Scientist: What surface does this minibinder cover? Its target is a DUF2147 domain-containing protein from Alphaproteobacteria.

The target sequence is: MIATAAVALPTLLFAALSPASASEPNGTWAMQNGKVTVKVSNCGSNLCARIVGLKEPISKIDGKPKVDRENPDPSLRNRPLMGLSILVGMKPAGDGQWKGAIYNPDDGKTYSATVTHKGGTMKVKGCVAAVLCKTNTFVKVN

The starting binder is: MDNYIFDEEEMKKKYPEVVEEMKKGNLEAVKLLFFLLATDDVDEQYELKQFIKFLKKKYVLGQ

Here is the predicted structure of the unmutated complex.
């Protein structure tokens, strides 16, 4: 007489509710004033952005494509603004925010920056000396 | 070598607050306005820099 006991163990399903990570602002974004369009992507764990559009890509000063003319490093001054990477060390900071720095080719300076992403809007806050800040609003292009 | 020529009347209309503070001789306020009025265009920002130099010569150094 052979008694076979079948033990049915319930399968533990990991219902990994992937928390909606604070939605990453990956994609193409146009500044609300229409002057600059950037492509936002990941570069490792950092948020990266590069210029992919300019309202006026040709300089009215010299009739040539705009370059990084104000860069403090003379060897970088001839690099095009088109394709220029502008975010530095942009790490997740919770609550749909990323913190790091932004390079502004208009004056050749790097500012502390907070990127906030909500819906179809990305806000980029750049600060001087931690107390004087300007916020630029970008809207999703695609 | 700075040969860029701006339209003075257009720049006065575009940046009235810069003119106002320069007439007062408030150079610290003008530095602040240069940051706050960032134009998001390298040529426009250069043009504003040249306009500020012109105003300083006219209202601060030329009097």
């Amino acid at each position: 007489m052979i008694a076979t006991a079948a033990v049915a163990l319930p399968t533990l399903l990991f219902a990994a509710l992937s928390p909606a990570s604070a939605s990453e602002p990956n994609g193409t974004w146009a500044m609300q004033n229409g002057k600059v369009t950037v492509k936002v992507s990941n570069c490792g764990s950092n948020l990266c952005a590069r210029i992919v559009g300019l309202k006026e890509p040709i300089s009215k000063i010299d009739g040539k494509p705009k370059v990084d003319r104000e860069n403090p490093d003379p060897s970088l001054r001839n690099r095009p603004l088109m394709g220029l990477s502008i975010l530095v060390g942009m790490k997740p900071a919770g609550d749909g925010q990323w913190k790091g720095a932004i390079y502004n080719p208009d004056d050749g300076k790097t500012y502390s920056a907070t990127v906030t992403h909500k819906g179809g809007t990305m806000k980029v806050k750049g600060c001087v000396a931690a107390v004087l800040c300007k916020t630029n609003t970008f809207v999703k292009v695609n | 070598m700075d040969n860029y020529i701006f339209d003075e009347e257009e720049m006065k209309k575009k940046y009235p607050e810069v003119v106002e503070e320069m007439k007062k001789g408030n150079l610290e306020a003008v530095k602040l306005l240069f940051f706050l009025l960032a134009t998001d265009d390298v040529d426009e920002q250069y043009e504003l820099k040249q306009f500020i130099k012109f105003l300083k010569k006219k209202y601060v150094l030329g009097q």

Colleague: It covers a largely hydrophobic patch on the target's strands, including Tyr111, Val128 and Leu132, and neighbouring loops rich in charged residues. The binder meets them with its third and fourth helices and the loop between. Every structure and binding verdict here comes from computation, not from experiment.

Scientist: What happens when binder Glu44, in the fourth helix, goes to Gly?

Colleague: The mutant ranks worse than the start. Glu44 forms a salt bridge with target Lys35, and with glycine no reliable pose emerges. Losing the charge and loosening the helix may both contribute.

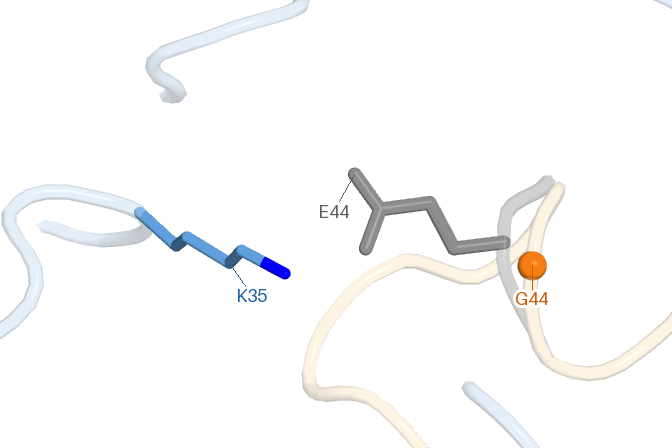
Binder Glu44 to Gly beside target Lys35, with the old side chain gray, the new residue orange and the target blue. Dashes in these pictures mark polar contacts in a single prediction; the description keeps to bonds found in a majority of the models.

Scientist: And Asp43 to Tyr, next door?

Colleague: That is predicted to impair binding. Asp43 hydrogen-bonds to target Ser59 and the Lys60 backbone, and pairs with target Arg69. The mutant's placement is uncertain, but a bulky ring probably fits this polar niche poorly.

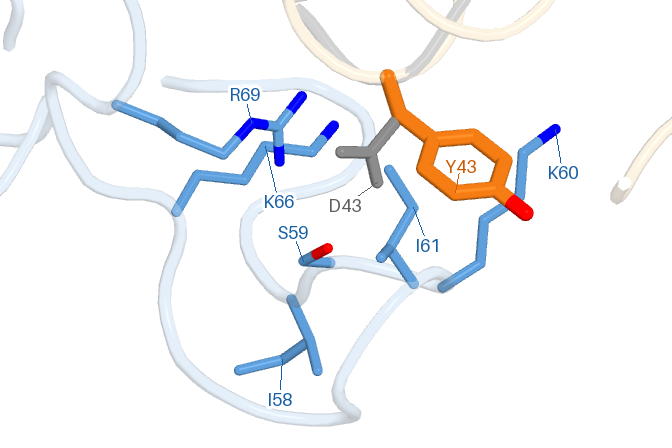
Asp43 to Tyr, overlaid on the earlier pose, with target Ser59, Lys60, Ile61, Lys66 and Arg69.

Scientist: In the binder's connecting loop, how does Ala38 to Asp fare?

Colleague: It ranks worse. Ala38 makes a backbone hydrogen bond to target Lys134. An acid might seem a natural partner for lysine, but the mutant has no dependable pose to show why it falls short.

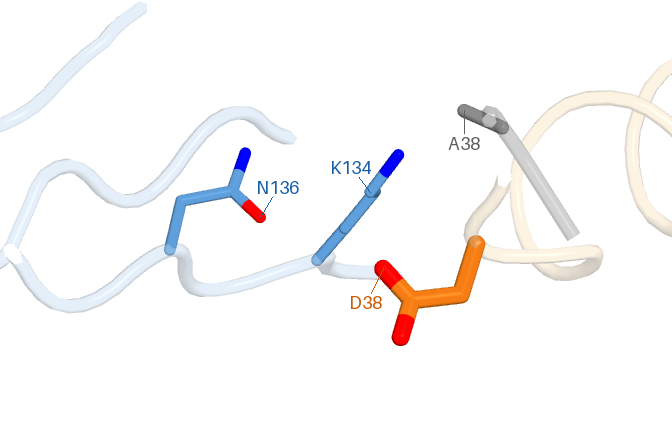
Ala38 to Asp, with target Lys134 and Asn136.

Scientist: What about Asp40 to Leu in that loop?

Colleague: It is predicted to bind worse. Asp40 hydrogen-bonds to target Asn33 and forms a salt bridge with target Lys134. Leucine's side chain can do neither and may be too bulky and greasy here, though its contacts are unresolved.

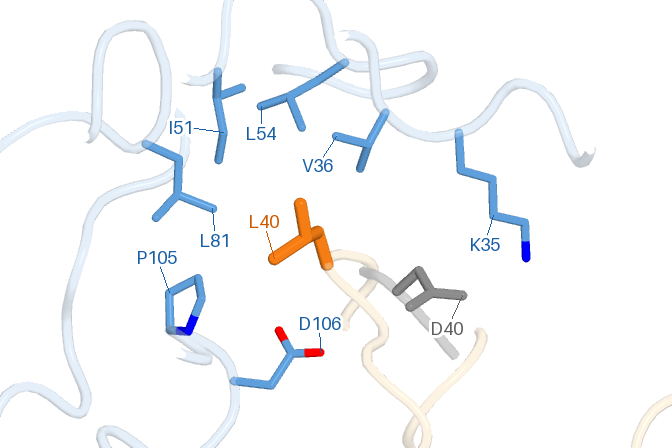
Asp40 to Leu, with target Lys35, Val36, Pro105 and Asp106 among the residues drawn.

Scientist: Suppose binder Ala38 goes to Gln.

Colleague: The modelled interaction gets stronger, and this mutant replaces the start as the incumbent, the design that each mutation builds on and is compared with. Gln38 keeps the backbone bond to target Lys134, rests against that residue, and adds hydrogen bonds to target Asn104 and Asp107. An amide can both donate and accept, which plausibly suits those partners. Binder Val42 also gains a backbone bond to target Arg69.

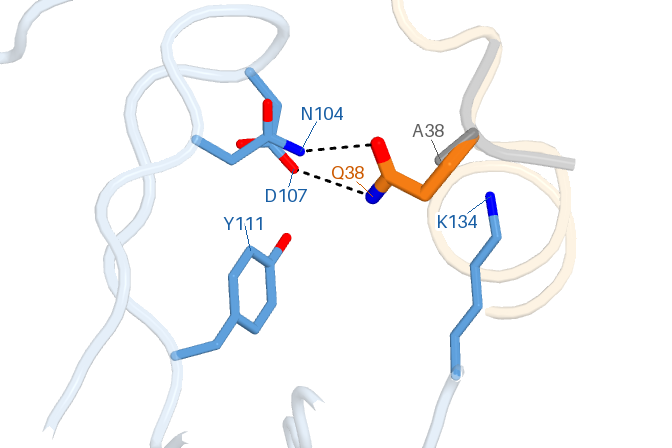
Ala38 to Gln, with target Asn104, Asp107, Tyr111 and Lys134.

Scientist: What does the adjacent Thr39 to Asn do?

Colleague: It is predicted to be neutral, so threonine stays. Both residues make a backbone hydrogen bond to target Lys35, which presumably depends little on the side chain.

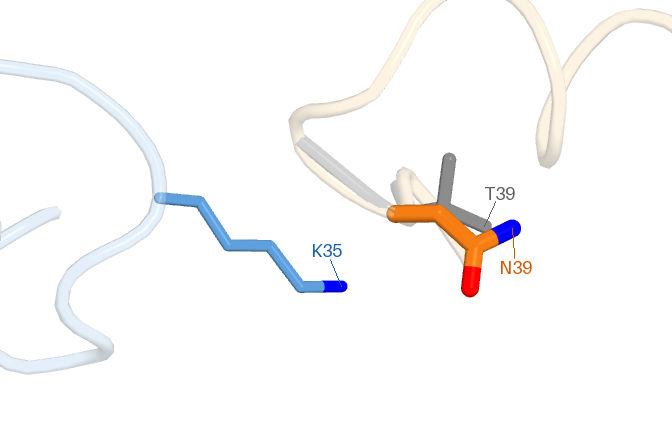
Thr39 to Asn, with target Lys35.

Scientist: How about binder Met1 to Tyr together with Asp40 to Glu?

Colleague: The pair ranks about the same, and neither is kept. At the binder's tip, Met1 touches target Arg69, while tyrosine also reaches target Ile61 and Asp62 and hydrogen-bonds to Ser59. Glu40 retains the salt bridge to target Lys134 but trades the Asn33 bond for a backbone bond to target Asp106. Binder Val42 and Asp43 lose their bonds to target Arg69, so gains and losses may cancel.

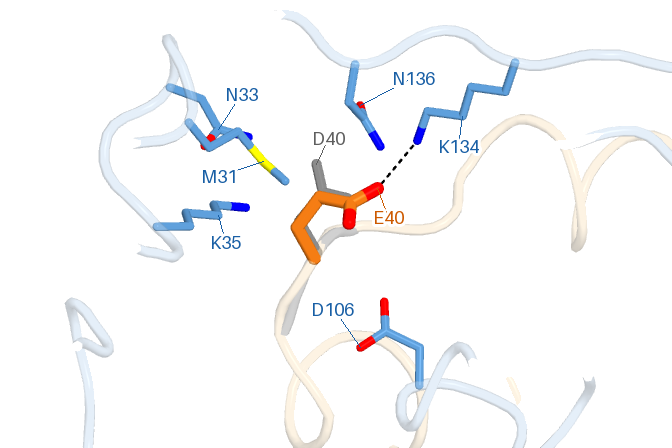
Asp40 to Glu, with target Met31, Asn33, Lys35, Asp106 and Lys134.

Scientist: Back in the fourth helix, what comes of Gln45 to Asn?

Colleague: It is predicted to be strongly deleterious. Gln45 lies against target Asp106, and the mutant cannot be placed with confidence. Asparagine keeps the amide but is a poorer helix former, which might matter; the contacts alone don't explain so large a drop.

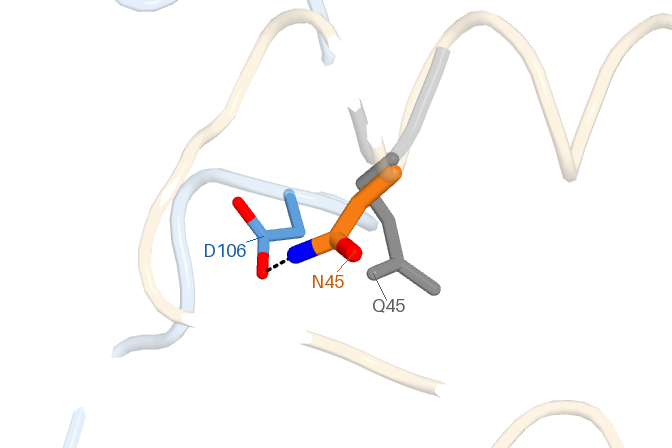
Gln45 to Asn, with target Asp106.

Scientist: And Lys49 to Glu, a turn further along?

Colleague: That mutant ranks far worse. Lys49 forms a salt bridge with target Glu70. No trustworthy pose remains after the charge reversal, which likely turns attraction into repulsion.

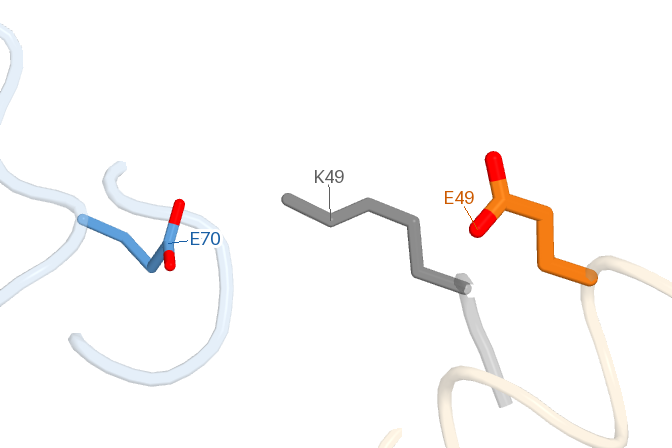
Lys49 to Glu, with target Glu70.

Scientist: In the third helix, what about Phe34 to Tyr?

Colleague: Predicted binding is essentially unchanged, and the incumbent stands. Phe34 only grazes target Asp107. Tyrosine makes fuller contact with it, apparently to little effect.

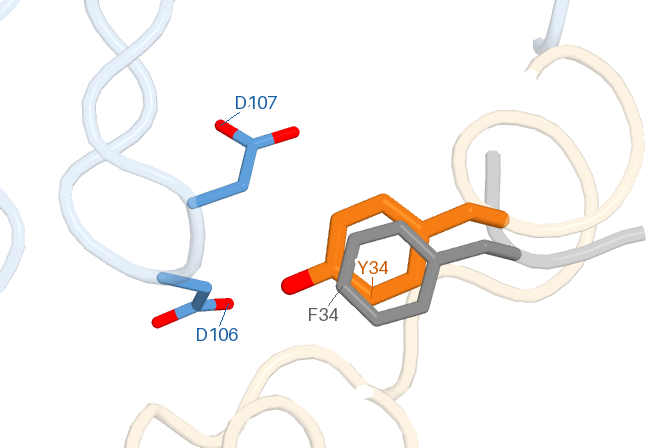
Phe34 to Tyr, with target Asp106 and Asp107.

Scientist: What if Leu32 to Ala in that helix accompanies Asp40 to Gly in the loop?

Colleague: Together they are predicted to improve binding, and both are carried forward. Ala32 keeps only a trace of leucine's contact with target Leu132. Gly40 gives up aspartate's bonds to target Asn33 and Lys134, but makes a backbone bond to target Asp106 and removes a negative charge beside it. Binder Thr39 shifts its backbone bond from target Lys35 to Asn33. Less repulsion and a small, flexible residue may let the loop settle in a way leucine would not, but neither mutation can be credited alone.

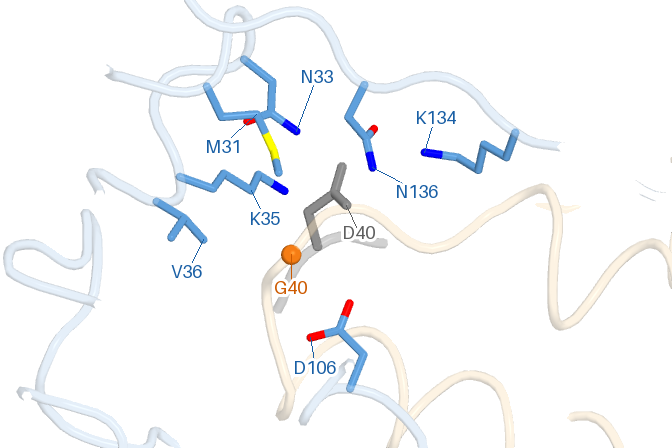
Asp40 to Gly, with target Met31, Asn33, Lys35, Asp106 and Lys134.

Scientist: How does binder Gln45 to Ala compare with that incumbent?

Colleague: It ranks better and becomes the incumbent. Alanine still sits against target Asp106. Binder Phe34 now packs against target Asp107, and binder Gln38 against both aspartates, while binder Val42 loses its packing with Asp106. Since asparagine fares so badly, shortening alone is not the explanation; alanine's preference for helices may be.

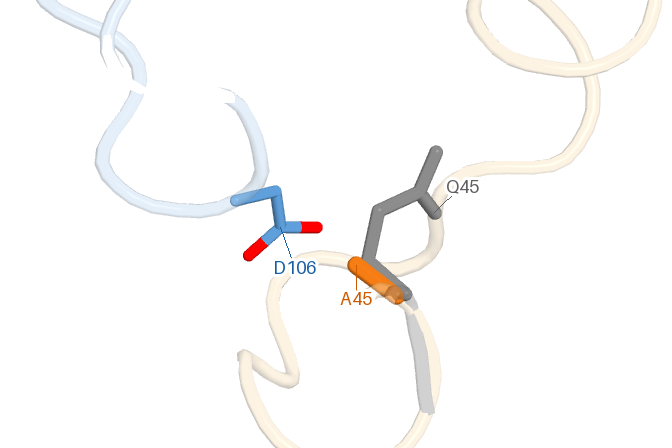
Gln45 to Ala, with target Asp106.

Scientist: What about Phe35 to Val in the third helix, with Thr39 to Met in the loop?

Colleague: The modelled interaction gets much weaker. Phe35 spans target Tyr111, Val128, Leu132, Cys133 and Lys134, whereas valine reaches only Val128. Met39 exchanges threonine's bonds to target Asn33 and Lys35 for contact with Ile102 and a backbone bond to Asp106. Binder Gln38 loses its bonds to target Asn104 and Asp107, and binder Leu36 leaves target Leu132. The missing ring is a likely cause, though methionine may share the blame.

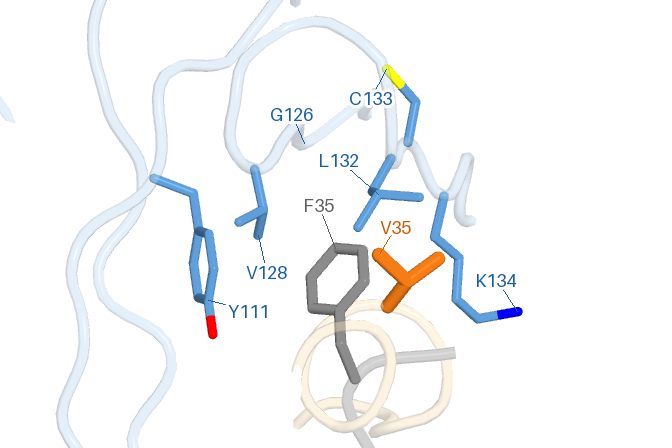
Phe35 to Val, with target Tyr111, Val128, Leu132, Cys133 and Lys134.

Scientist: And binder Gln38 to Glu?

Colleague: It is predicted to bind worse. Glutamate gains a salt bridge with target Lys134 and keeps the Asn104 bond, but loses the hydrogen bond to target Asp107 and puts a like charge beside it. That acidic neighbour could also account for the aspartate result here.

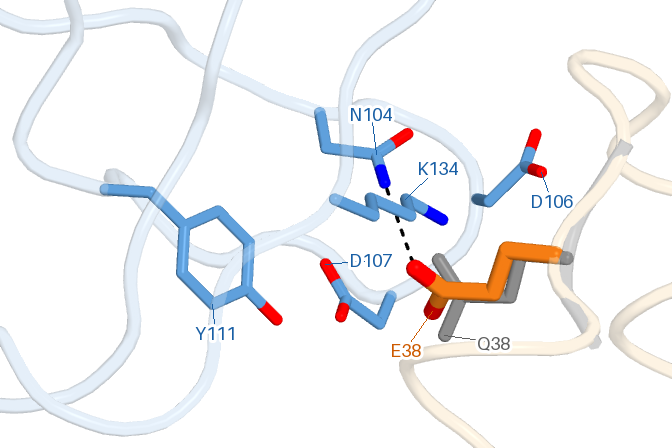
Gln38 to Glu, with target Asn104, Asp106, Asp107 and Lys134.

Scientist: What does Glu47 to Arg do in the fourth helix?

Colleague: It ranks level with the incumbent and is not kept. Glu47 has no lasting contact with the target. Arginine reaches target Ile61, but that contact seems to add little.

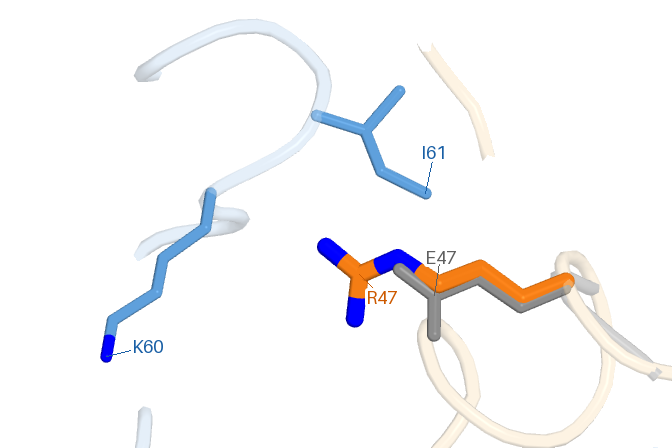
Glu47 to Arg, with target Lys60 and Ile61.

Scientist: How does binder Asp43 to His fare?

Colleague: It is predicted to impair binding severely. In the incumbent, Asp43 still hydrogen-bonds to target Ser59 and the Lys60 backbone, tucked against Ile61 and Lys66. Histidine, like tyrosine, leaves the pose uncertain, suggesting that this niche prefers a small carboxylate to a ring.

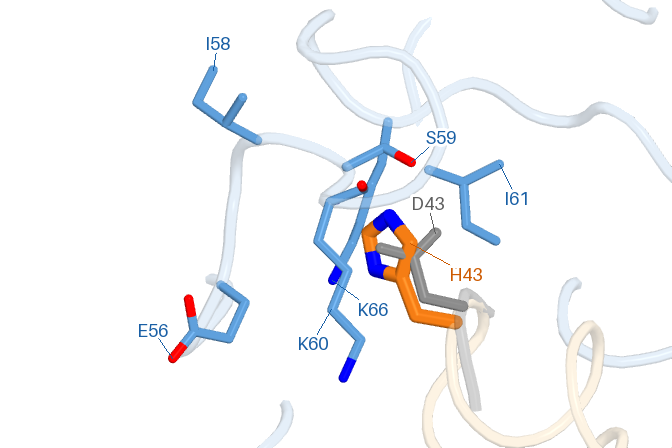
Asp43 to His, overlaid on the earlier pose, with target Ser59, Lys60, Ile61 and Lys66.

Scientist: And binder Glu47 to Asp?

Colleague: The prediction is neutral, so glutamate remains. Neither acid engages the target steadily, which fits a tolerant position at the edge of the interface.

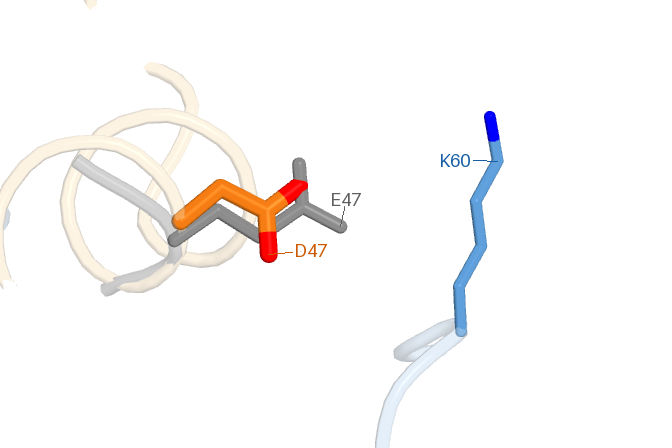
Glu47 to Asp, with target Lys60.

Scientist: What happens with binder Phe35 to Leu plus Glu47 to Ser?

Colleague: This mutant ranks worse. Leucine holds on to target Tyr111 and Leu132 but loses Val128, Cys133 and Lys134, and binder Leu36 again parts from target Leu132. Ser47, like glutamate, makes no persistent contact. Given the tolerance at 47, the loss probably comes from leucine covering less of the patch, although that mutation is not isolated.

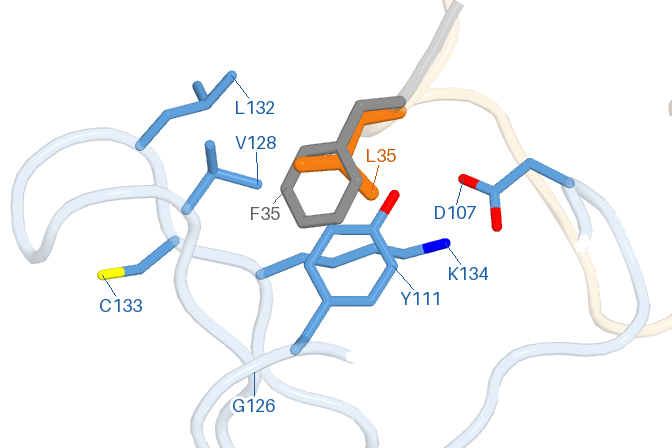
Phe35 to Leu, with target Tyr111, Val128, Leu132, Cys133 and Lys134.

Scientist: What about binder Gln38 to Asn?

Colleague: It is predicted to be deleterious. Asparagine keeps the backbone bond to target Lys134 and contact with Asp106, but not the hydrogen bonds to target Asn104 and Asp107. Binder Thr39 gains a backbone bond to target Asp106, evidently without compensating. The amide seems to need glutamine's extra reach.

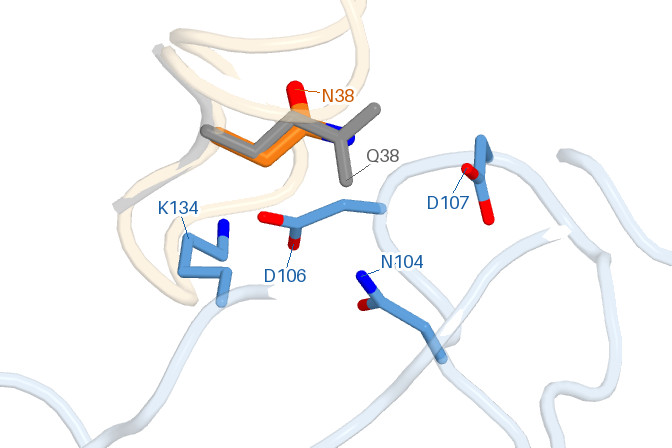
Gln38 to Asn, with target Asn104, Asp106, Asp107 and Lys134.

Scientist: Which design is best overall?

Colleague: The one carrying Leu32 to Ala, Ala38 to Gln, Asp40 to Gly and Gln45 to Ala. It ranks far better than the start, and its interface is predicted with confidence.

Its sequence is: MDNYIFDEEEMKKKYPEVVEEMKKGNLEAVKALFFLLQTGDVDEAYELKQFIKFLKKKYVLGQ

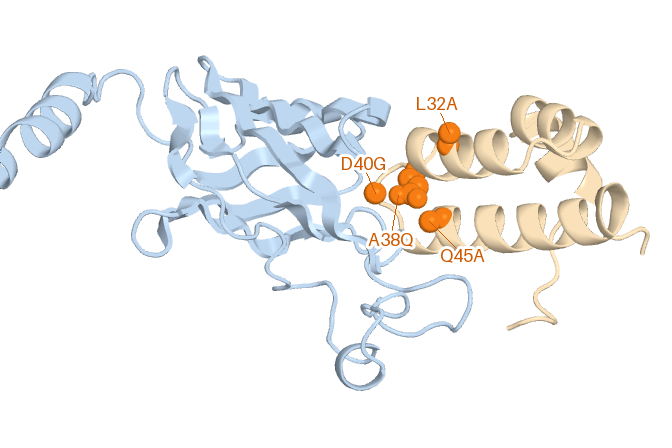
The final complex, with the target pale blue, the binder pale orange and side chains that differ from the start as orange spheres.

Scientist: So what does this target want from a binder?

Colleague: The predictions favor a broad aromatic side chain over the target's strands, supplied by binder Phe35 with Leu36 alongside. At binder position 38 they favor glutamine, a neutral amide long enough to reach target Asn104 and Asp107. In the fourth helix they favor Asp43 in the niche around target Ser59, Glu44 opposite target Lys35, and Lys49 opposite target Glu70.

Near target Asp106, the preferred binder residues are small: alanine at 45 and glycine at 40, though glycine's advantage is seen only alongside Ala32. Binder position 47 looks permissive, while 34 accepts tyrosine and 39 accepts asparagine.

The predictions argue against rings at binder position 43, acids or a shorter amide at 38, leucine at 40, glycine at 44, asparagine at 45, a reversed charge at 49 and, probably, smaller aliphatic side chains at 35.